The target is an antibiotic biosynthesis monooxygenase from Caldilineaceae, and the binder is a 71-residue minibinder.

Target sequence: MTDRIRMVAEFTVKPENLAAFKRLVGQIVDLVARNEPDALSYEWFFNDDESICTILEVYKDVPAVNAHMANVGPTLYEIMDVAPMTLLHVCGAVPDEMKPTIASMGGTVHTPFAGITREFVAA
Starting binder sequence: MESEEERAERRRRRREIVAELFELYREFFEIIKEARKRFGIGSPEAKAAREALWQELQPLIEELQRELRRT

The predicted pose of the binder on its target:
Amino acid sequence: MTDRIRMVAEFTVKPENLAAFKRLVGQIVDLVARNEPDALSYEWFFNDDESICTILEVYKDVPAVNAHMANVGPTLYEIMDVAPMTLLHVCGAVPDEMKPTIASMGGTVHTPFAGITREFVAA
Amino acid sequence: MESEEERAERRRRRREIVAELFELYREFFEIIKEARKRFGIGSPEAKAAREALWQELQPLIEELQRELRRT
């Protein structure tokens, strides 16, 4: 699927902000689940001591990324108020028009090189 | 049935809409980044600026999103 856009981001979470961070992540996951049928995967993972949270994201295409920004842009800043985003990698055939916005968020663009993707089809 | 010319025109219009949307998001992120630098991360002033700016941008974003769905 050459149109898919994938993202990896990391957030650094201090113990005093962990409860607020978890609540906000719950809120943003709910928003995505309700409003973004083309967000194909949106999953948050903690390291052992919950000081780093990683998100893996898969979007159907660039319009799906636009829908995501429209749905959760302000909520993402609420998360970043309690846990700085310390890494953002945007992977895929990213159009030039999208690059300045990615840069303004502190992200980098990574072009497809090699790999396989198998579709899981749930009945 | 959509011709190749019609498909090319639709792709061009979609790219234009996407570019406009991402410019709005870029402006949002840059302005709030500056507000957080000026007033402090998580400050009431920066949060108010974020809320006000998003309210201002939302109608433009919604119109472009509707147009993107039509193309």

Every structure and every outcome described here is computed by a model; none has been tested at the bench.

The starting design serves as the current lead, and the first mutant changes it at two places on binder helix 1, Arg14Tyr and Ile32Val. It comes out behind in the prediction. Arg14 hardly meets the target, whereas Tyr14 lies against target Pro63. Ile32 rests on target Tyr77, and the smaller Val32 still does. Binder Tyr25 even gains a hydrogen bond to target Asn66. The contacts therefore don't explain the loss, and the starting design stays the lead.

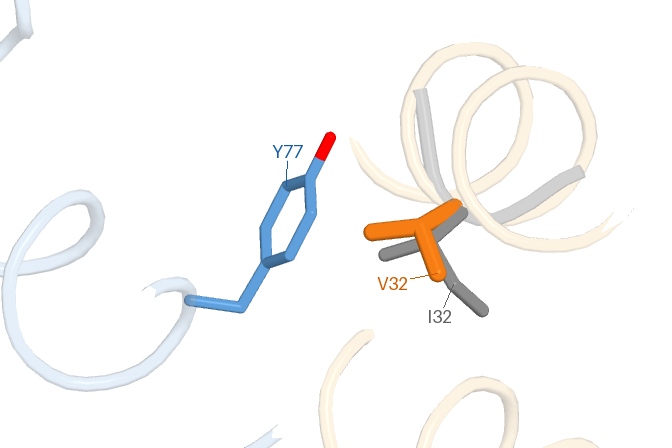
Ile32Val beside target Tyr77, with the old side chain in gray, the new one in orange and the target in blue. Each close-up shows one of several predicted models, with close polar atoms joined by dashes; the text follows the consensus of the predictions, so the two can differ.

The next mutant pairs Phe22Glu on helix 1 with Ile61Ala on helix 2. In the prediction it comes out far behind, and the model can no longer place the binder with confidence. In the current lead, Phe22 sits among target Val62, Val65, Asn66, Met98 and Thr101, while Ile61 only grazes Ala70. A likely reason is that a charged Glu suits such a largely greasy patch poorly, although the pair was not tested separately. The lead is unchanged.

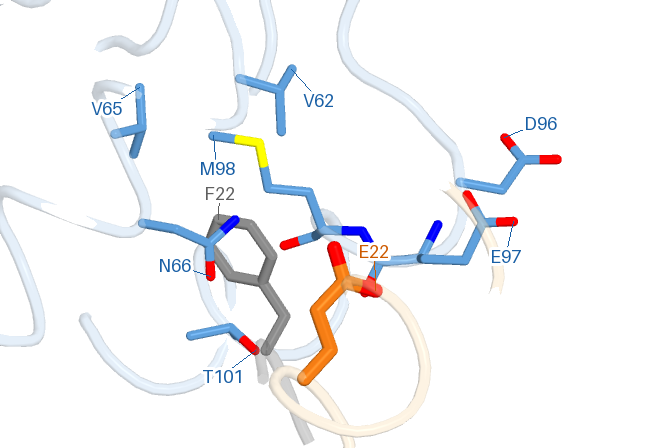
Phe22Glu laid onto the earlier design's pose, near target Val62, Val65, Asn66, Asp96, Glu97, Met98 and Thr101.

Arg36Phe, a single mutation towards the end of helix 1, comes out far behind the current lead in the prediction, again without a pose the model trusts. Arg36 lies against target Tyr77, its side chain hydrogen-bonds to the backbone of Met80, and it forms a salt bridge with Asp81. Phe has neither the charge nor any hydrogen-bonding group in its side chain, which probably accounts for much of the loss. Arg36 stays.

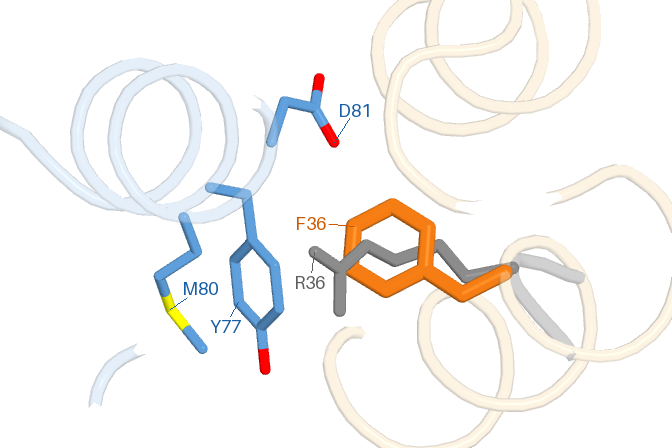
Arg36Phe near target Tyr77, Met80 and Asp81.

With Ile32Gly, the mutant comes out ahead in the prediction and becomes the current lead. Ile32 packs against target Tyr77, and Gly32 scarcely meets it. Around it, the backbone of Lys33 gains a hydrogen bond to Tyr77, and Phe29 reaches Met80 while giving up Thr101. Perhaps removing the bulk lets the neighbouring residues settle better against Tyr77. Gly usually weakens a helix, so this gain is not one to expect everywhere. Ile32Gly is carried forward.

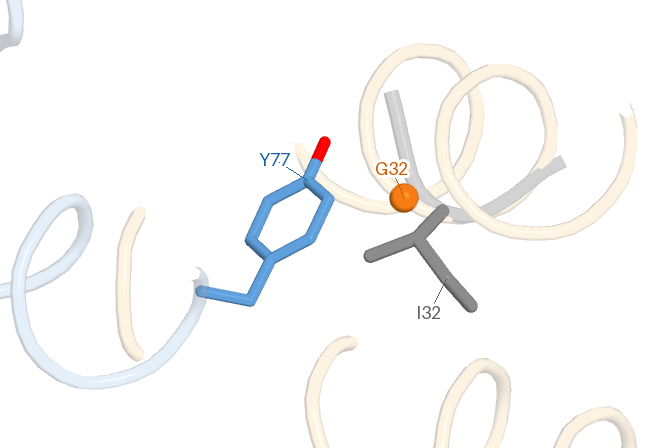
Ile32Gly beside target Tyr77.

Glu30Asn on helix 1 and Gln65Lys on helix 2 are made together, and this mutant comes out behind in the prediction. In the current lead, Glu30 packs on target Ser104 and hydrogen-bonds to it; the shorter Asn30 hardly reaches it, which may be part of the cost. Gln65 lies loosely near Asn66, Ala67 and Ala70, and Lys65 keeps only a faint contact with Ala70. Arg26 gains contact with Ser104 and Phe29 with Leu76, but these don't make up the difference. Neither mutation is kept.

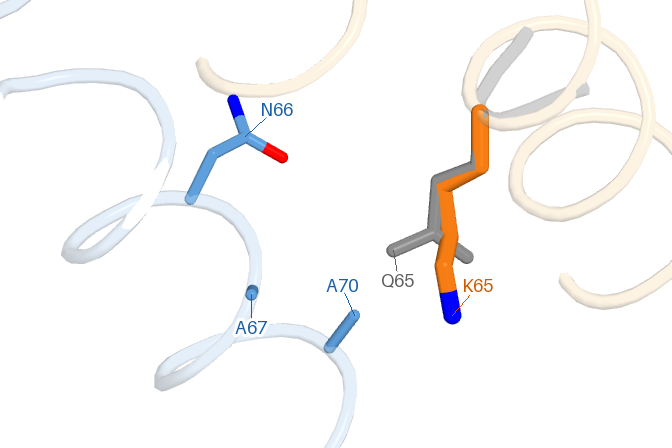
Gln65Lys near target Asn66, Ala67 and Ala70.

Phe22Tyr and Lys33Ile, both on helix 1, give a mutant that comes out far behind the current lead in the prediction. Tyr22 keeps most of the old surroundings, loses target Val65 and gains a hydrogen bond to Asn66. Lys33 loses more: its side chain bonds to the backbone of Ser104, and Ile33 has no polar group to replace that bond. This is a plausible source of the drop, but the pair cannot say how much belongs to each residue. Both positions revert.

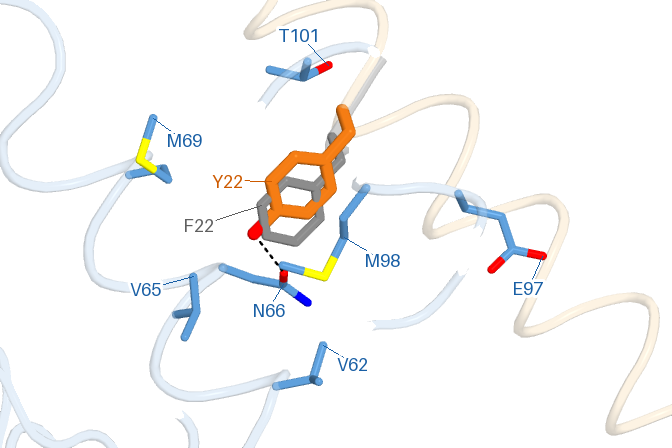
Phe22Tyr near target Val62, Val65, Asn66, Met69, Glu97, Met98 and Thr101.

Arg26Leu, on helix 1, comes out level with the current lead in the prediction. Arg26 lies along target Pro100 and Thr101, and Leu26 covers the same two residues. The charge of Arg26 therefore seems to contribute little here, since an uncharged side chain does about as well. With no gain to justify a change, the lead keeps Arg26.

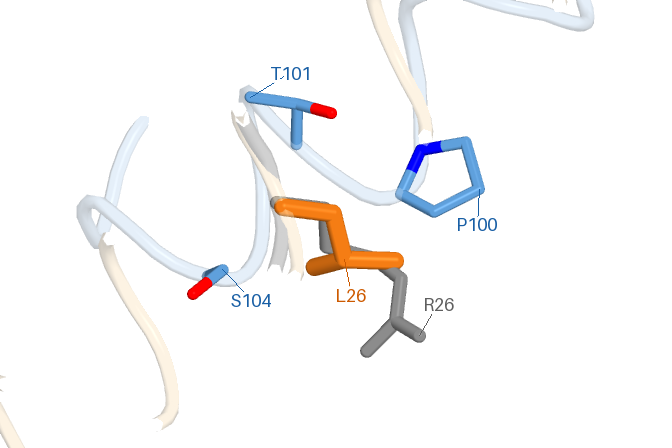
Arg26Leu near target Pro100, Thr101 and Ser104.

Leu68Asn, near the end of helix 2, comes out far behind in the prediction, and the binder loses its confident placement. This is surprising from the interface alone: Leu68 touches target Pro63 in the starting design but has no steady target contact in the current lead. The contacts don't explain so large a loss. Leu68 stays.

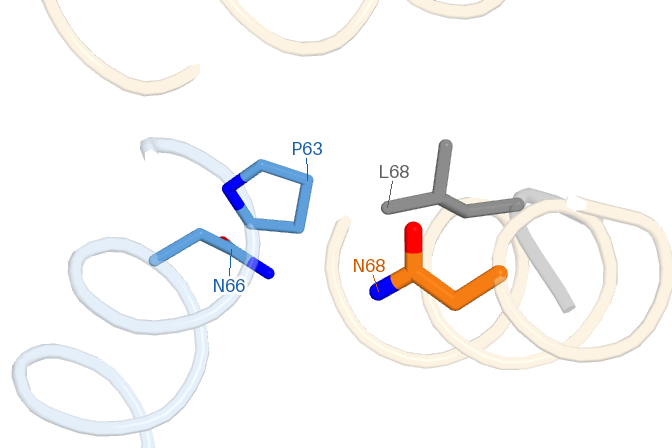
Leu68Asn laid onto the earlier design's pose, near target Pro63 and Asn66.

Ile41Asn changes the loop between the helices, and the mutant comes out far behind the current lead in the prediction. Ile41 packs on target Asp81. Asn41 instead makes a side-chain hydrogen bond to the Asp81 backbone, while Arg36 loses its bond to the backbone of Met80. One polar contact is exchanged for another, so the contacts alone don't account for the size of the fall. The lead keeps Ile41.

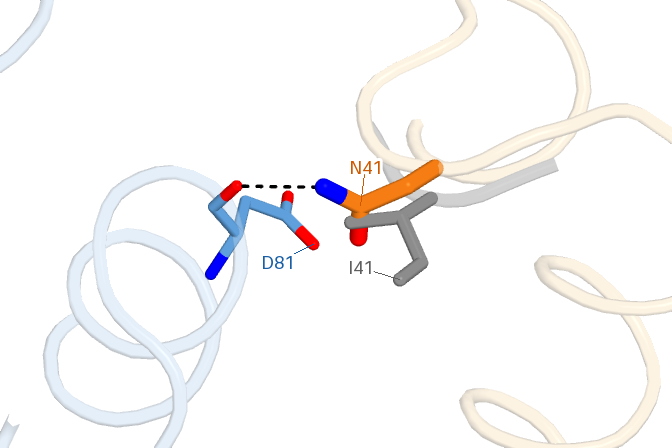
Ile41Asn near target Asp81.

Arg14Glu on helix 1 is combined with Ile61Trp on helix 2. This mutant comes out far behind in the prediction, with no reliable placement. Arg14 has only a faint contact with target Pro63, while Ile61 packs on Ala70. Trp is much larger than Ile and may be too bulky for this spot, but the change of charge at position 14 could also contribute. Neither mutation is carried forward.

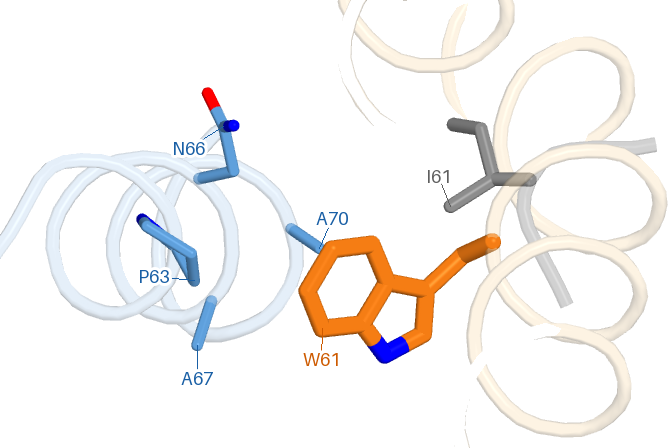
Ile61Trp near target Pro63, Asn66, Ala67 and Ala70.

Lys33Phe, on helix 1, comes out behind the current lead in the prediction. Phe33 gains packing on target Tyr77, Met80 and Met105, and the backbone bond from position 33 to Tyr77 survives. What goes is the side-chain bond from Lys33 to the Ser104 backbone, along with Glu30's bond to Ser104 and Arg36's bond to the Met80 backbone. The added greasy contact seems not to repay the lost polar ones. Lys33 remains.

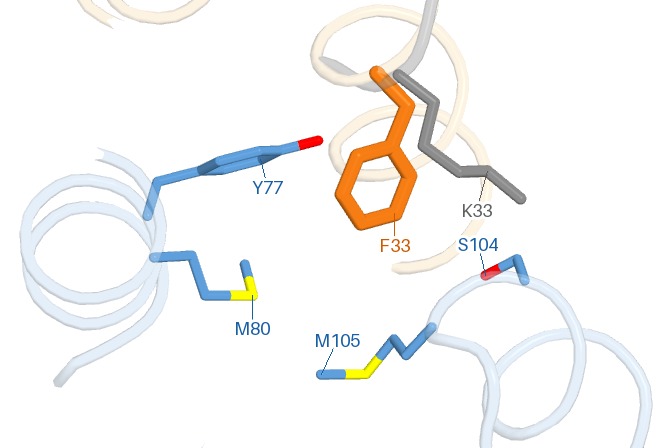
Lys33Phe near target Tyr77, Met80, Ser104 and Met105.

Arg26Lys is paired with Leu68Asn, and the mutant comes out far behind in the prediction, again without a confident pose. Arg26 lies on target Pro100 and Thr101, and Leu68 has no steady contact. Leu68Asn on its own has the same outcome in this background, so it is enough to account for the result. What Lys26 does by itself remains unknown. The lead does not change.

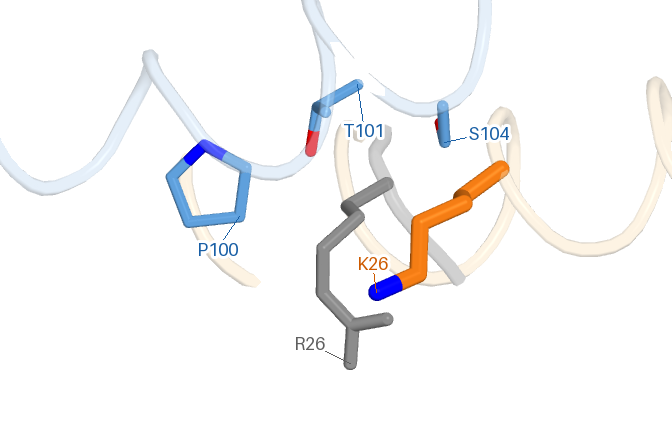
Arg26Lys near target Pro100, Thr101 and Ser104.

Arg26Thr on helix 1 and Gly42Glu in the loop together come out far behind the current lead in the prediction. Thr26 looks well placed: it packs on target Pro100 and its side chain hydrogen-bonds to both the backbone and the side chain of Thr101. Glu42 only skims Asn17, Asp81 and Val82, and its negative charge near Asp81 may be unfavourable. Elsewhere, Lys33 and Glu30 lose their bonds to Ser104, and Phe29 loses Met80. Both mutations are dropped.

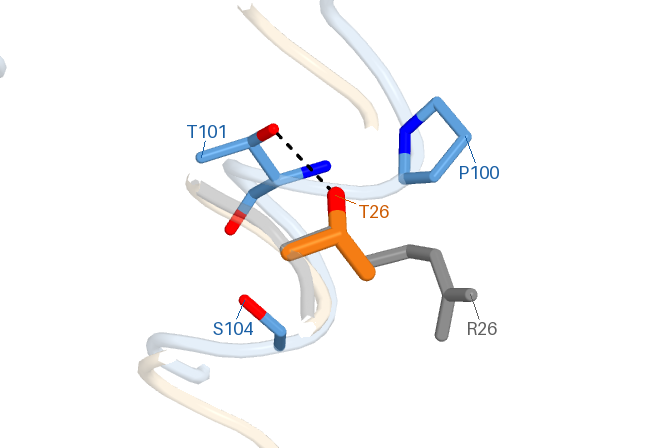
Arg26Thr near target Pro100, Thr101 and Ser104.

Leu21Met and Arg26Thr, both on helix 1, form a mutant that comes out ahead in the prediction and takes over as the current lead. Met21 packs on target Asn66 as Leu21 does. Thr26 again packs on Pro100 and hydrogen-bonds to Thr101. The backbone of Val18 now bonds to Asn66, and Phe22 adds contacts with Val62 and Glu97, while Glu30 loses its bond to Ser104. Perhaps the small polar Thr suits Thr101, but the gain belongs to the pair. Both mutations are carried forward.

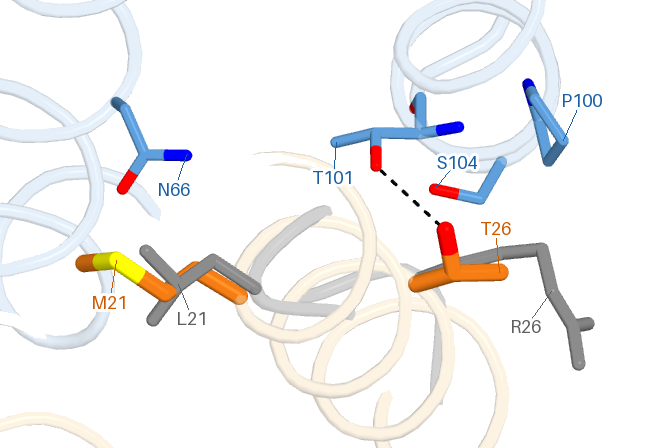
Leu21Met and Arg26Thr near target Asn66, Pro100, Thr101 and Ser104.

Lys33Val on helix 1 and Arg50Lys on helix 2 make a mutant that comes out far behind in the prediction. Lys33 packs on target Ser104 and bonds to its backbone, and its own backbone bonds to Tyr77; Val33 barely meets either residue. Arg50 packs on Tyr77 and forms a salt bridge with Asp81, of which Lys50 keeps only the packing. Lost polar contacts at both positions probably contribute, in unknown shares. The lead keeps Lys33 and Arg50.

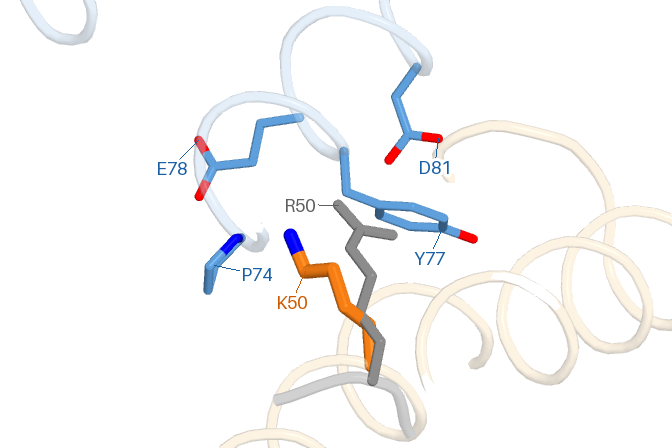
Arg50Lys near target Pro74, Tyr77, Glu78 and Asp81.

Val18Leu and Arg36Asp, at opposite ends of the helix 1 interface, together come out ahead in the prediction, and the mutant becomes the current lead. Leu18 keeps the backbone bond to target Asn66 and adds packing on Asn66 and Pro63, as its larger side chain might allow. Asp36 still packs on Tyr77 and hydrogen-bonds to it, but it gives up the salt bridge and puts a negative charge close to Asp81. Phe22 also loses contact with Val65 and Thr101. Asp36 may thus be tolerated rather than helpful; the pair doesn't settle it. Both mutations are carried forward.

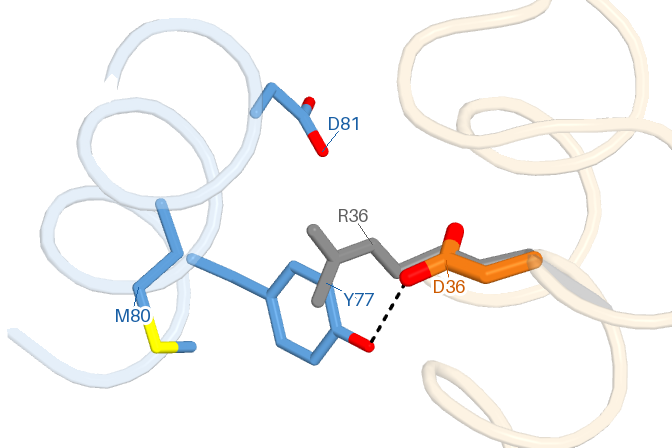
Arg36Asp near target Tyr77, Met80 and Asp81.

Asp36Trp is combined with Arg50Phe, and the mutant comes out behind the current lead in the prediction. Trp36 looks productive, packing on target Tyr77, Met80 and Asp81 and hydrogen-bonding to Tyr77 and Asp81. Phe50 still packs on Tyr77 but, being uncharged, cannot keep the salt bridge to Asp81, which may weigh against the pair. Phe29 also loses Tyr77 and Met80, although Trp54 and Ile61 gain contacts with Gly73 and Ala70. Asp36 and Arg50 stay.

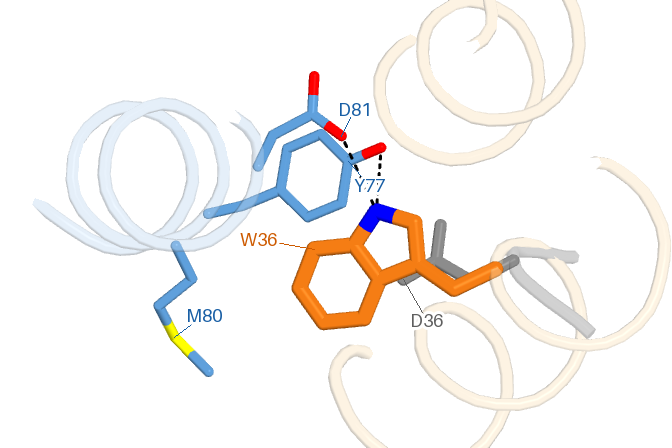
Asp36Trp near target Tyr77, Met80 and Asp81.

Phe29Asn on helix 1 and Gly42Arg in the loop give a mutant that comes out far behind in the prediction. Phe29 is surrounded by target Met69, Tyr77, Met80, Ser104 and Met105. Asn29 hydrogen-bonds to Tyr77 and Ser104 but loses all three methionines, and a small polar side chain is probably a poor substitute there. Arg42 does gain packing on Asp81 and a bond to its backbone. Meanwhile the backbone bonds from Gly32 and Lys33 to Tyr77 disappear. The lead is unchanged.

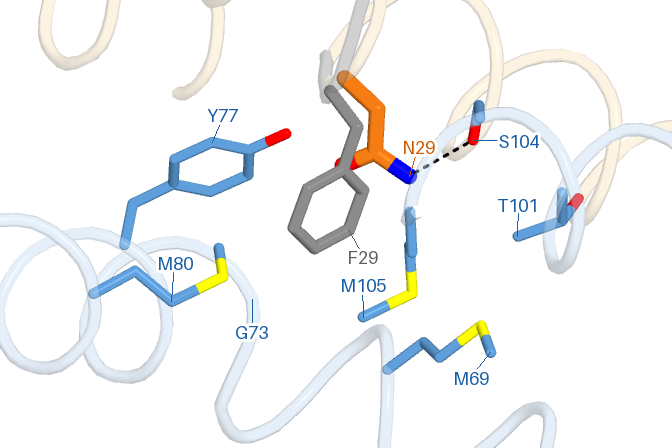
Phe29Asn near target Met69, Gly73, Tyr77, Met80, Thr101, Ser104 and Met105.

Gly32Met and Asp36Tyr, both on helix 1, come out behind the current lead in the prediction. Met32 packs on target Tyr77, but the backbone bonds to Tyr77 from positions 32 and 33 are lost. Tyr36 bonds to the Tyr77 backbone and to Asp81, removing the clash of like charges. Phe29 trades Met80 for Thr101. Bulk at position 32 may again be the burden, though the pair leaves this open. Neither mutation is kept.

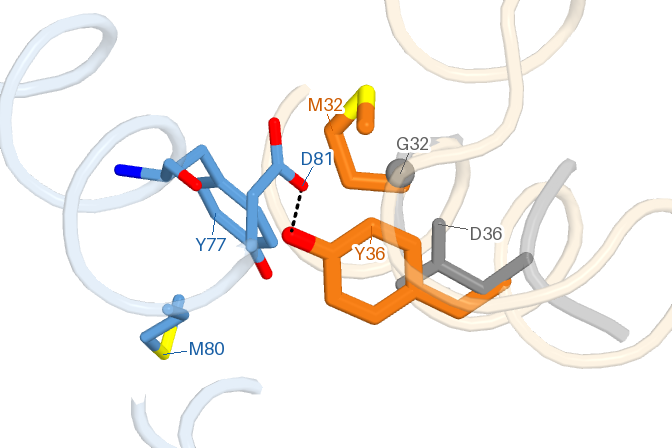
Gly32Met and Asp36Tyr near target Tyr77, Met80 and Asp81.

The overall best is therefore the lead carrying Val18Leu, Leu21Met, Arg26Thr, Ile32Gly and Arg36Asp, which comes out far ahead of the starting design in the prediction.

Final binder sequence: MESEEERAERRRRRREILAEMFELYTEFFEIGKEADKRFGIGSPEAKAAREALWQELQPLIEELQRELRRT

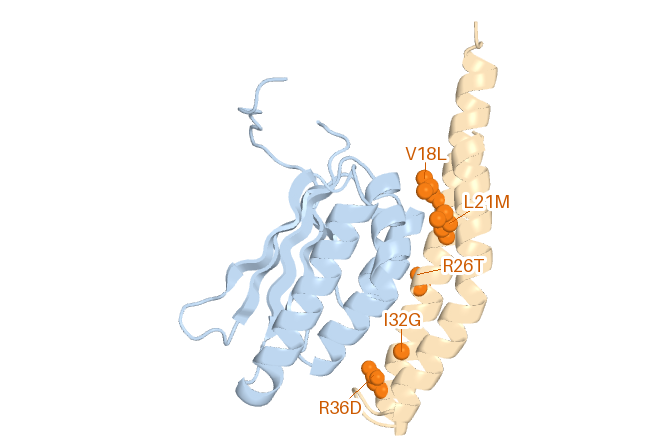
The whole final complex, with the target in pale blue, the binder in pale orange and the side chains that differ from the start as orange spheres.

What this target wants, as far as the predictions go, is a binder helix with a greasy, aromatic face and a few well-placed polar groups. Phe29 should stay large and aromatic among the target's methionines and Tyr77. Phe22 belongs against Val62, Asn66 and Met98; both replacements there, Glu and Tyr, fall far behind, though each came with a second mutation. Position 18 appears to welcome a larger greasy side chain near Pro63, with the same caution.

Lys33 is best left alone: Phe, Ile and Val all lose its bond to the Ser104 backbone, and all fall behind. Arg50 is favoured for its salt bridge with Asp81, although both of its replacements were tested in pairs. Position 26 is more forgiving, since Leu matches Arg, and Thr is part of a pair that moves ahead.

Next to Tyr77, position 32 favours Gly, the clearest single gain; larger side chains there do worse, though Val and Met were tested only in company. Position 36 is harder to read. Phe fails alone, Asp succeeds alongside Leu18, and Trp and Tyr fall behind Asp in pairs despite making more contacts with Asp81. More contacts, then, do not guarantee a better prediction.

The predictions also favour avoiding Asn at positions 41 and 68, even though Leu68 hardly touches the target, and treating Gly42 with care, since both of its replacements sit in mutants that fall far behind.